The target is a bacterial acylphosphatase.

Target sequence: MTDKANATCRKIHVTGRVQGVGFRAWTQDQAHELGVTGWVRNNPDGSVTALACGDTETLKRFGERLQDGPVAASVDELRTETADQADAPPSGFSIHK

Starting nanobody, numbered sequentially along the chain: QVQLVESGGGLVQAGGSLRLSCAASGRTSKIYTMGWFRQAPGKEREIVGAINWRDGSTYYADSVRGRVTISRDYAQNTVYLQMNSLKPEDTAVYYCAAERIYYIDGFPTEEEYSYWGQGTQVTVSS

Structure prediction before any mutation:
């Protein structure tokens, strides 16, 4: 296999004032700018979850941007963990929910 | 942006002790991990240990386990590396590193630390 994709995937969990403030759309914009594939969704408890795939440096930059968030958001905590690449879409970064 | 400044290095006799400090400044409220690394002449840089800034949990490399302790001072935004029973092979430049992303399934690997200090020299004479 091949493609040697140096890509890995992370599941990112974001808490704070992160719903109703443009966070998912802004996250999609960051993903497009950096070349991250995956998705982002609101959770019923007010938090946001994203699945993000890319090389290590790209995912580090993506996480740093999400910690800051868009102007209207207030991120309290960002946690990341390894995710199965099989859960990722083959391309693109979509908004769910 | 986070800036890190190490201090406390110097010359020490084998069997002695030394405490290194790493002062963090800038946007420190979201630092989740700080680590200590070292690079001896002619060798690759290696981890010495790390501490989770929020819950205080620690990790130590096998080569130093039992001889070092990492602790923190929230009020001064400072992390310490206490080294005891020093050996000539501990001679190295010691670096402090920090990371703002919280890795819940383990400590960050060396390449995952975003912020690094300039290093402080520790020399252990026989």
């Amino acid at each position: 296999m091949t493609d040697k994709a140096n890509a890995t995937c992370r599941k990112i969990h974001v808490t704070g004032r992160v719903q109703g403030v443009g966070f998912r759309a802004w996250t999609q914009d960051q993903a497009h700018e950096l070349g991250v594939t995956g998705w982002v969704r609101n959770n019923p408890d007010g938090s946001v979850t994203a699945l993000a795939c890319g090389d290590t440096e790209t995912l580090k930059r993506f996480g740093e941007r999400l910690q800051d968030g868009p102007v209207a958001a207030s991120v309290d905590e960002l946690r990341t963990e390894t995710a199965d690449q099989a859960d990722a879409p083959p391309s693109g970064f979509s908004i769910h929910k | 942006q986070v800036q890190l400044v190490e201090s406390g290095g110097g010359l020490v006799q084998a069997g002695g002790s030394l405490r290194l400090s790493c002062a963090a400044s800038g946007r420190t409220s979201k630092i989740y991990t700080m680590g200590w690394f070292r690079q001896a002449p002619g060798k690759e840089r290696e981890i010495v240990g790390a501490i989770n800034w929020r819950d205080g949990s620690t990790y130590y490399a096998d080569s130093v386990r039992g001889r070092v302790t990492i602790s923190r001072d929230y009020a001064q935004n400072t992390v310490y590396l206490q080294m005891n029973s020093l050996k000539p092979e501990d001679t190295a430049v010691y670096y402090c590193a920090a990371e703002r992303i919280y890795y819940i399934d383990g400590f960050p690997t060396e390449e995952e630390y975003s912020y690094w200090g300039q290093g402080t020299q520790v020399t252990v004479s026989s």

Every structure and outcome here is a computational prediction, and none has been tested by experiment.

## Ser114 to Arg

The nanobody's Ser114, in CDR3, hydrogen-bonds to Glu64 on a target helix. Would arginine make a better partner for that acid?

The variant scores below the starting design, which remains the incumbent. It has no reliably modelled complex, so we can only infer that the long side chain fits poorly despite its complementary charge.

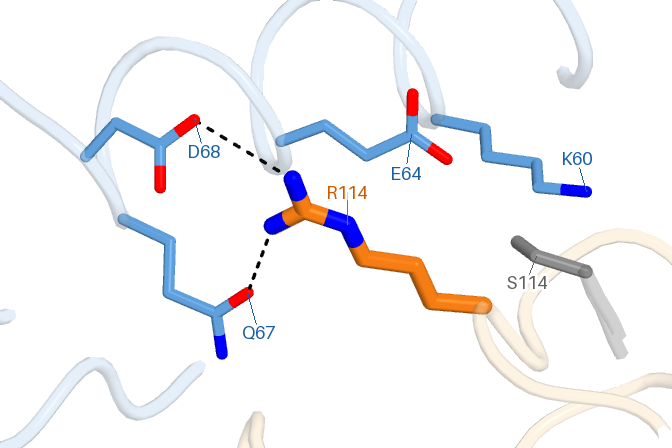
Ser114 to Arg near target Lys60, Glu64, Gln67 and Asp68, with the old side chain gray, the new one orange and target residues blue. These views use one predicted model apiece and draw its polar contacts as dashes; the text follows the consensus of the predictions, so the two can differ.

## Tyr102 to Leu

Tyr102, in CDR3, lies against target Arg79 and forms a backbone hydrogen bond with Thr80, both on a strand. What happens with leucine?

The ranking is essentially unchanged, and the incumbent stays. Leucine keeps both contacts and adds a backbone bond to target Leu78. This position probably works through its main chain more than its ring.

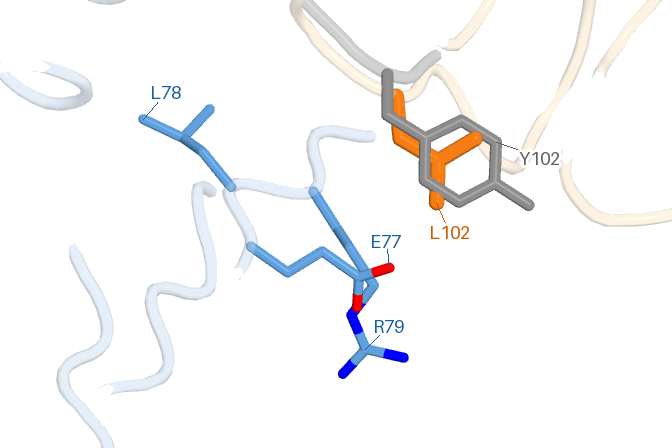
Tyr102 to Leu beside target Glu77, Leu78 and Arg79.

## Asp105 to Glu and Tyr115 to Asn

In CDR3, Asp105 forms a salt bridge with target Arg10, rests against Glu81 and hydrogen-bonds to Thr82's side chain and backbone. Tyr115 only grazes target Glu64. How do glutamate at 105 and asparagine at 115 fare?

Together they are expected to hurt, and both are dropped. The binding geometry becomes uncertain. Glutamate may overreach aspartate's partners, but either mutation could be responsible.

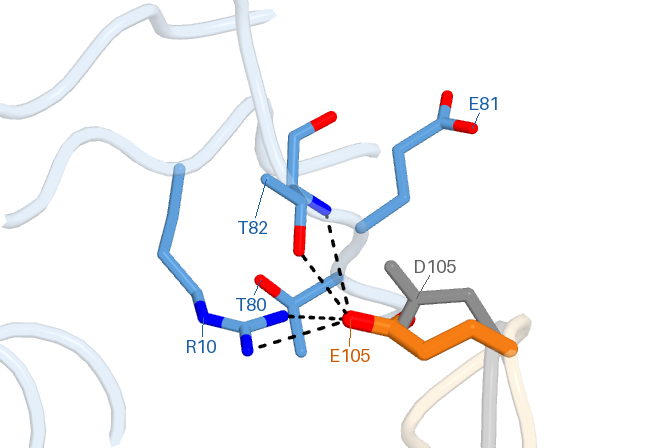
Asp105 to Glu among target Arg10, Thr80, Glu81 and Thr82.

## Asp105 to Tyr

Can tyrosine alone take over Asp105's contacts with target Arg10, Glu81 and Thr82?

This variant ranks lower than the incumbent and yields no dependable pose. Tyrosine lacks the charge for the salt bridge, and both replacements tried here are larger than aspartate, suggesting that the site suits a short acid.

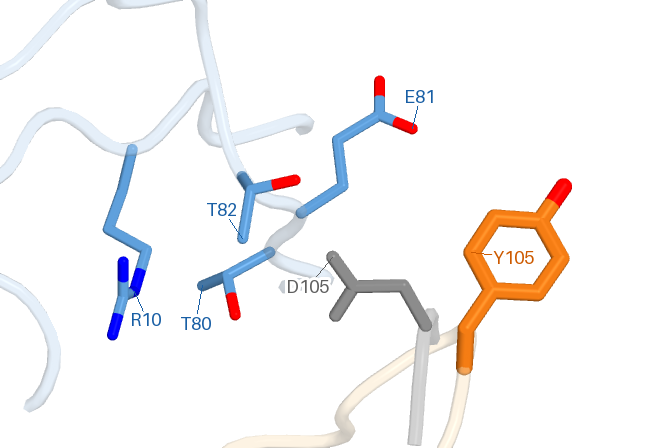
Asp105 to Tyr with target Arg10, Thr80, Glu81 and Thr82.

## Tyr32 to Arg and Glu111 to Leu

Tyr32, in CDR1, brushes target Asp76, Glu77 and Leu78. Glu111, in CDR3, sits against target Thr56 and hydrogen-bonds to Lys60 through its backbone. What do arginine at 32 and leucine at 111 bring?

The pair is predicted to strengthen binding and becomes the incumbent. Arg32 forms a salt bridge with target Glu77, while Leu111 hardly reaches Lys60. Elsewhere, the nanobody's Ile101 and Ile104 gain packing, its Arg27 loses a salt bridge to target Asp68, and its Arg54 comes near the like-charged target Arg79. The new bridge is a plausible cause, though neither mutation is tested alone.

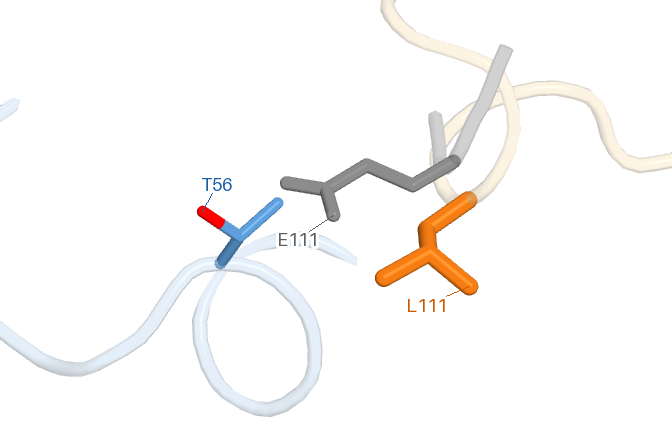
Glu111 to Leu next to target Thr56.

## Ile101 to Asn and Ile104 to Glu

In CDR3, Ile101 nestles against target Gly63, Gln67, Leu78 and Thr80. Ile104 lies along target Arg79, Thr80 and Glu81, with a backbone bond to Thr80. Will asparagine at 101 and glutamate at 104 suit these surroundings?

The variant scores far below the incumbent and cannot be placed with confidence. Glu104 might repel target Glu81, or Asn101 might fit poorly against Leu78; the effects cannot be separated.

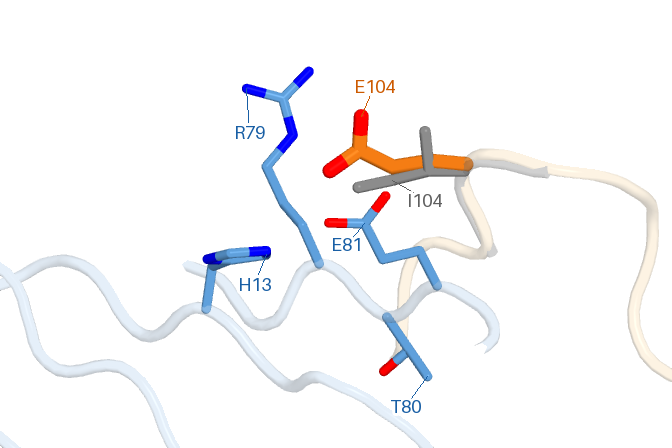
Ile104 to Glu near target His13, Arg79, Thr80 and Glu81.

## Tyr103 to Arg

The ring of Tyr103, in CDR3, leans on target Arg10 and Thr80. Could arginine do that job?

The mutation is expected to hurt badly and is discarded. No trustworthy complex emerges, but removing the ring and putting a positive charge beside Arg10 are both likely costs.

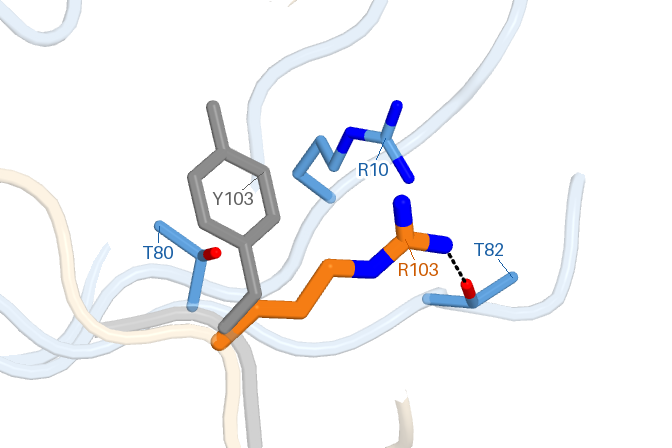
Tyr103 to Arg beside target Arg10, Thr80 and Thr82.

## Ile101 to Thr

What if Ile101, touching target Gly63, Gln67, Leu78 and Thr80, becomes threonine?

This variant ranks higher and takes over as incumbent. Thr101 still contacts Leu78 and Thr80 and now hydrogen-bonds to Gln67, while the nanobody's Arg100 gives up its own bond to that residue. Threonine seems to suit a mixed site, offering a hydroxyl for the amide and a methyl for packing.

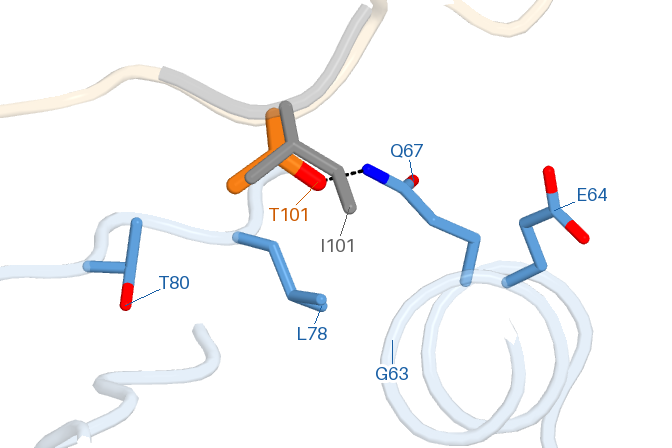
Ile101 to Thr among target Gly63, Glu64, Gln67, Leu78 and Thr80.

## Thr101 to Asp and Tyr103 to Trp

Thr101 bonds to target Gln67 and touches Leu78 and Thr80, while Tyr103 rests on target Arg10 and Thr80. How does the interface take aspartate at 101 and tryptophan at 103?

Predicted binding weakens sharply, and the incumbent holds. The pose is unresolved, so a charge against Leu78 and an oversized ring both remain possible explanations.

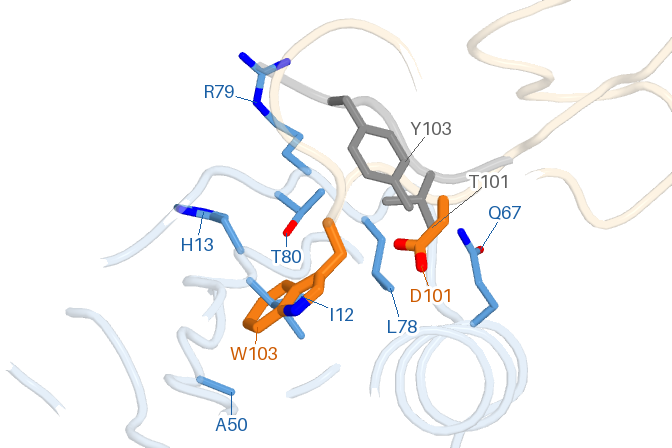
Thr101 to Asp and Tyr103 to Trp, laid onto the earlier design's pose, with target residues including Gln67, Leu78, Arg79 and Thr80.

## Arg100 to Tyr and Tyr113 to Asn

In CDR3, Arg100 lies against target Gln67, and Tyr113 just skims target Lys60. What follows from tyrosine at 100 and asparagine at 113?

The variant ranks far lower, with no credible pose, and is set aside. Such modest contacts do not explain so large a loss, and neither mutation can be singled out.

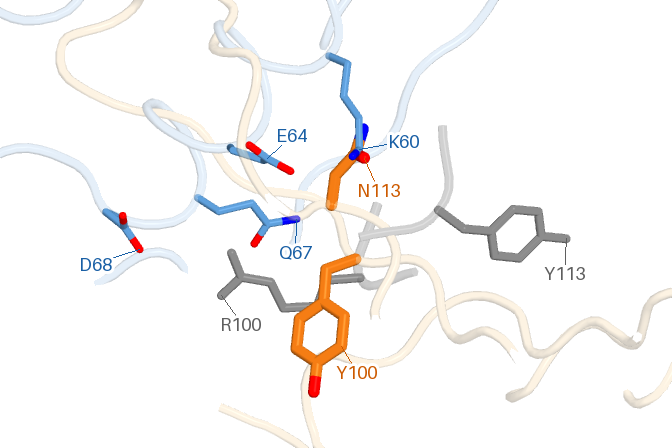
Arg100 to Tyr and Tyr113 to Asn, laid onto the earlier design's pose, near target Lys60, Glu64, Gln67 and Asp68.

## Tyr103 to Val and Tyr113 to Pro

Tyr103 covers target Arg10 and Thr80, whereas Tyr113 scarcely meets target Lys60. Can valine at 103 and proline at 113 stand in?

The pair is expected to hurt severely, so both tyrosines stay. No placement is convincing. Valine may be too short to replace the ring, and proline may distort the loop.

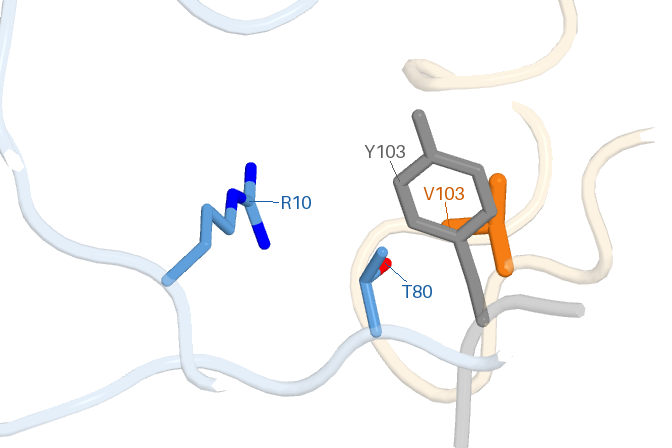
Tyr103 to Val beside target Arg10 and Thr80.

## Glu112 to Trp

Glu112, in CDR3, forms a salt bridge with target Arg10 and touches Thr56. Is tryptophan's broad surface worth that charge?

The variant scores well below the incumbent, and its pose is unreliable. Losing the salt bridge is the simplest explanation, with bulk a possible further cost.

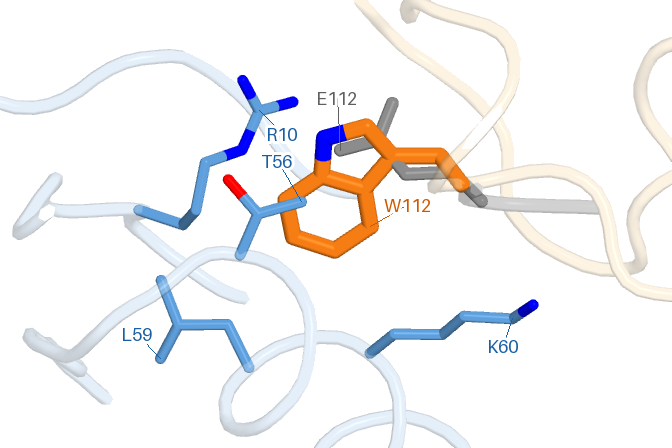
Glu112 to Trp among target Arg10, Thr56, Leu59 and Lys60.

## Thr101 to Ser and Glu112 to Leu

Thr101 engages target Gln67, Leu78 and Thr80, and Glu112 engages target Arg10 and Thr56. What changes with serine at 101 and leucine at 112?

The combination is predicted to weaken binding greatly and is not kept. Ser101 retains the Gln67 bond and Leu78 contact but loses Thr80. Leu112 makes only glancing contact with target Arg10, Thr56 and Lys60. The missing salt bridge fits the tryptophan result, although serine may contribute too.

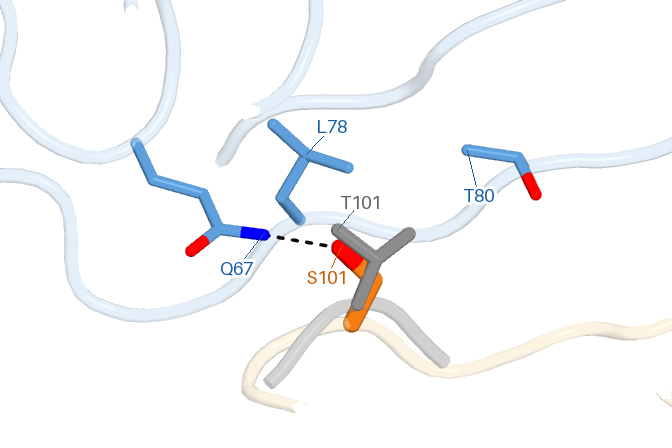
Thr101 to Ser with target Gln67, Leu78 and Thr80.

## Glu112 to Ile

With Thr101 left in place, can isoleucine replace Glu112 against target Arg10 and Thr56?

It ranks far below the incumbent, without a dependable complex. Tryptophan, leucine and isoleucine differ in shape but all lack the negative charge, which points to the Arg10 salt bridge as the important feature.

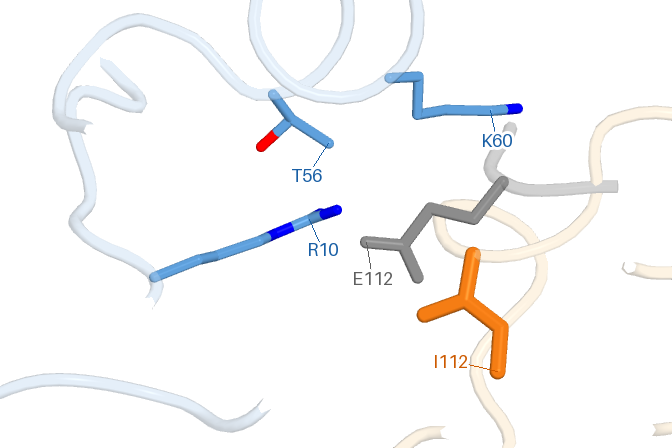
Glu112 to Ile near target Arg10, Thr56 and Lys60.

## Tyr113 to Trp

Tyr113 makes only faint contact with target Lys60. Does tryptophan's larger ring make a difference?

On its own, this mutation is expected to hurt a great deal, and tyrosine stays. The pose is uncertain, and the faint contact cannot explain the loss. Tyr113 may support the shape of CDR3, which would also fit the asparagine and proline variants.

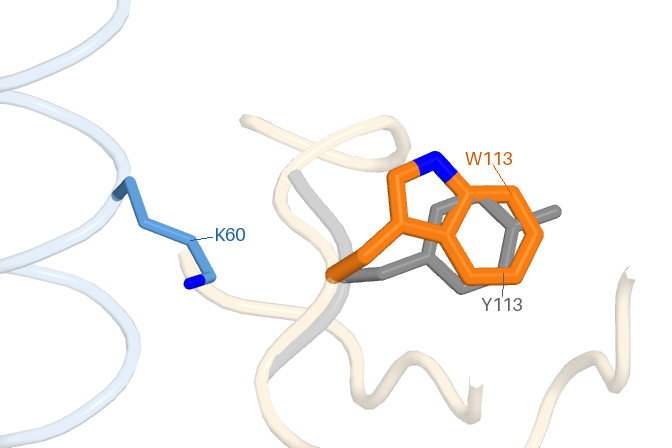
Tyr113 to Trp, laid onto the earlier design's pose, beside target Lys60.

## Ile104 to Ser

Ile104 runs along target Arg79, Thr80 and Glu81 and pairs with Thr80's backbone. What does a small serine do here?

The variant scores above the incumbent and replaces it. Ser104 keeps the Arg79 contact and backbone pairing, and adds hydrogen bonds to Glu81 and to Thr80's backbone. The nanobody's Tyr102 also gains contact with target Glu77. This polar stretch appears to favor a small hydroxyl side chain, which avoids the possible repulsion of the earlier glutamate.

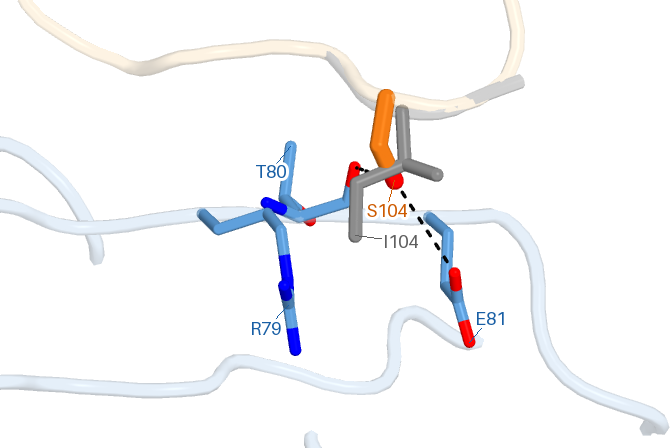
Ile104 to Ser along target Arg79, Thr80 and Glu81.

## Ser104 to Thr and Tyr113 to Trp

Ser104 touches target Arg79 and bonds to Thr80 and Glu81, while Tyr113 grazes target Lys60. How do threonine at 104 and tryptophan at 113 perform together?

They rank much lower, give no reliable pose and are dropped. Trp113 alone already brought a large predicted loss, so we learn little about threonine.

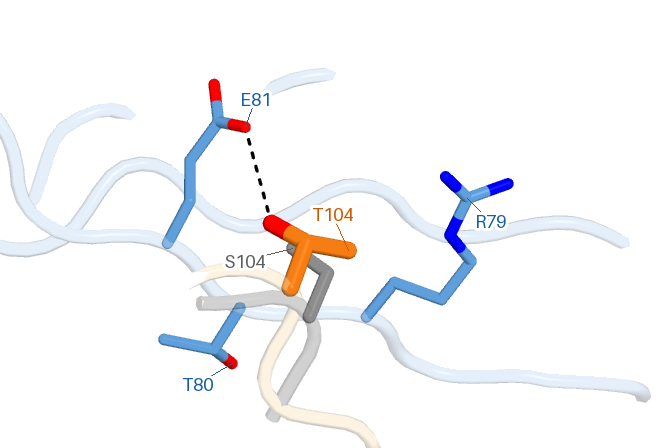
Ser104 to Thr with target Arg79, Thr80 and Glu81.

## Leu111 to Ser

Leu111 lightly brushes target Thr56 and Lys60. Does it matter if it becomes serine?

The variant scores about level with the incumbent, so leucine stays. Serine makes the same marginal contacts, suggesting that leucine's hydrophobic side chain contributes little.

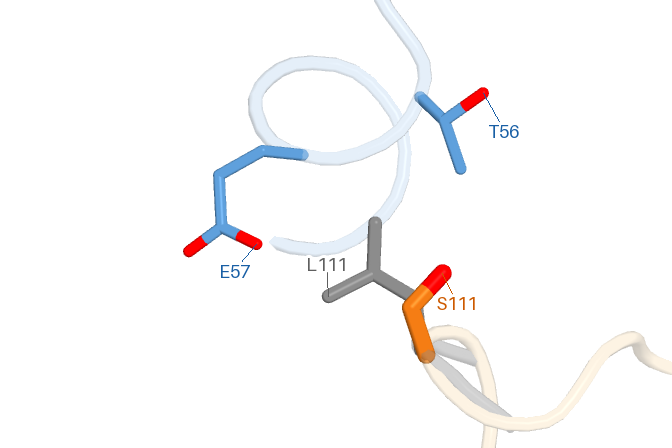
Leu111 to Ser near target Thr56 and Glu57.

## What this target wants

The best design carries Tyr32 to Arg, Ile101 to Thr, Ile104 to Ser and Glu111 to Leu. It ranks far higher than the start, and its interface is predicted with confidence.

Final sequence: QVQLVESGGGLVQAGGSLRLSCAASGRTSKIRTMGWFRQAPGKEREIVGAINWRDGSTYYADSVRGRVTISRDYAQNTVYLQMNSLKPEDTAVYYCAAERTYYSDGFPTELEYSYWGQGTQVTVSS

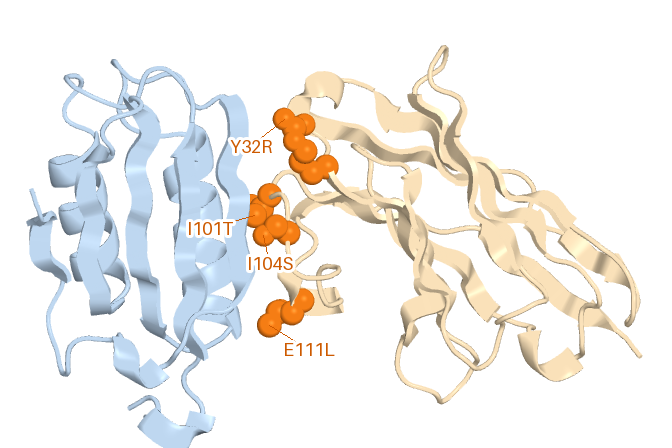
The final complex, with the target pale blue, the nanobody pale orange and side chains that differ from the start as orange spheres.

The predictions favor a CDR3 that pairs with the target's strand at Leu78 and Thr80, through the backbones of nanobody residues 102 and 104. Alongside that pairing they favor small hydroxyl side chains: threonine at 101 for target Gln67 and Leu78, and serine at 104 for target Thr80 and Glu81. Target Arg10 is best served by the nanobody's Tyr103 and the acids Asp105 and Glu112. Target Glu77 pairs with nanobody Arg32 and Arg54, and Ser114 bonds to target Lys60 and Glu64. Position 102 accepts tyrosine or leucine, and 111 accepts leucine or serine.

The predictions disfavor removing either acid from beside target Arg10, placing a positive charge at 103, or putting arginine at 114. They also favor leaving Tyr113 alone, since even a residue that hardly touches the target can matter to the modelled complex.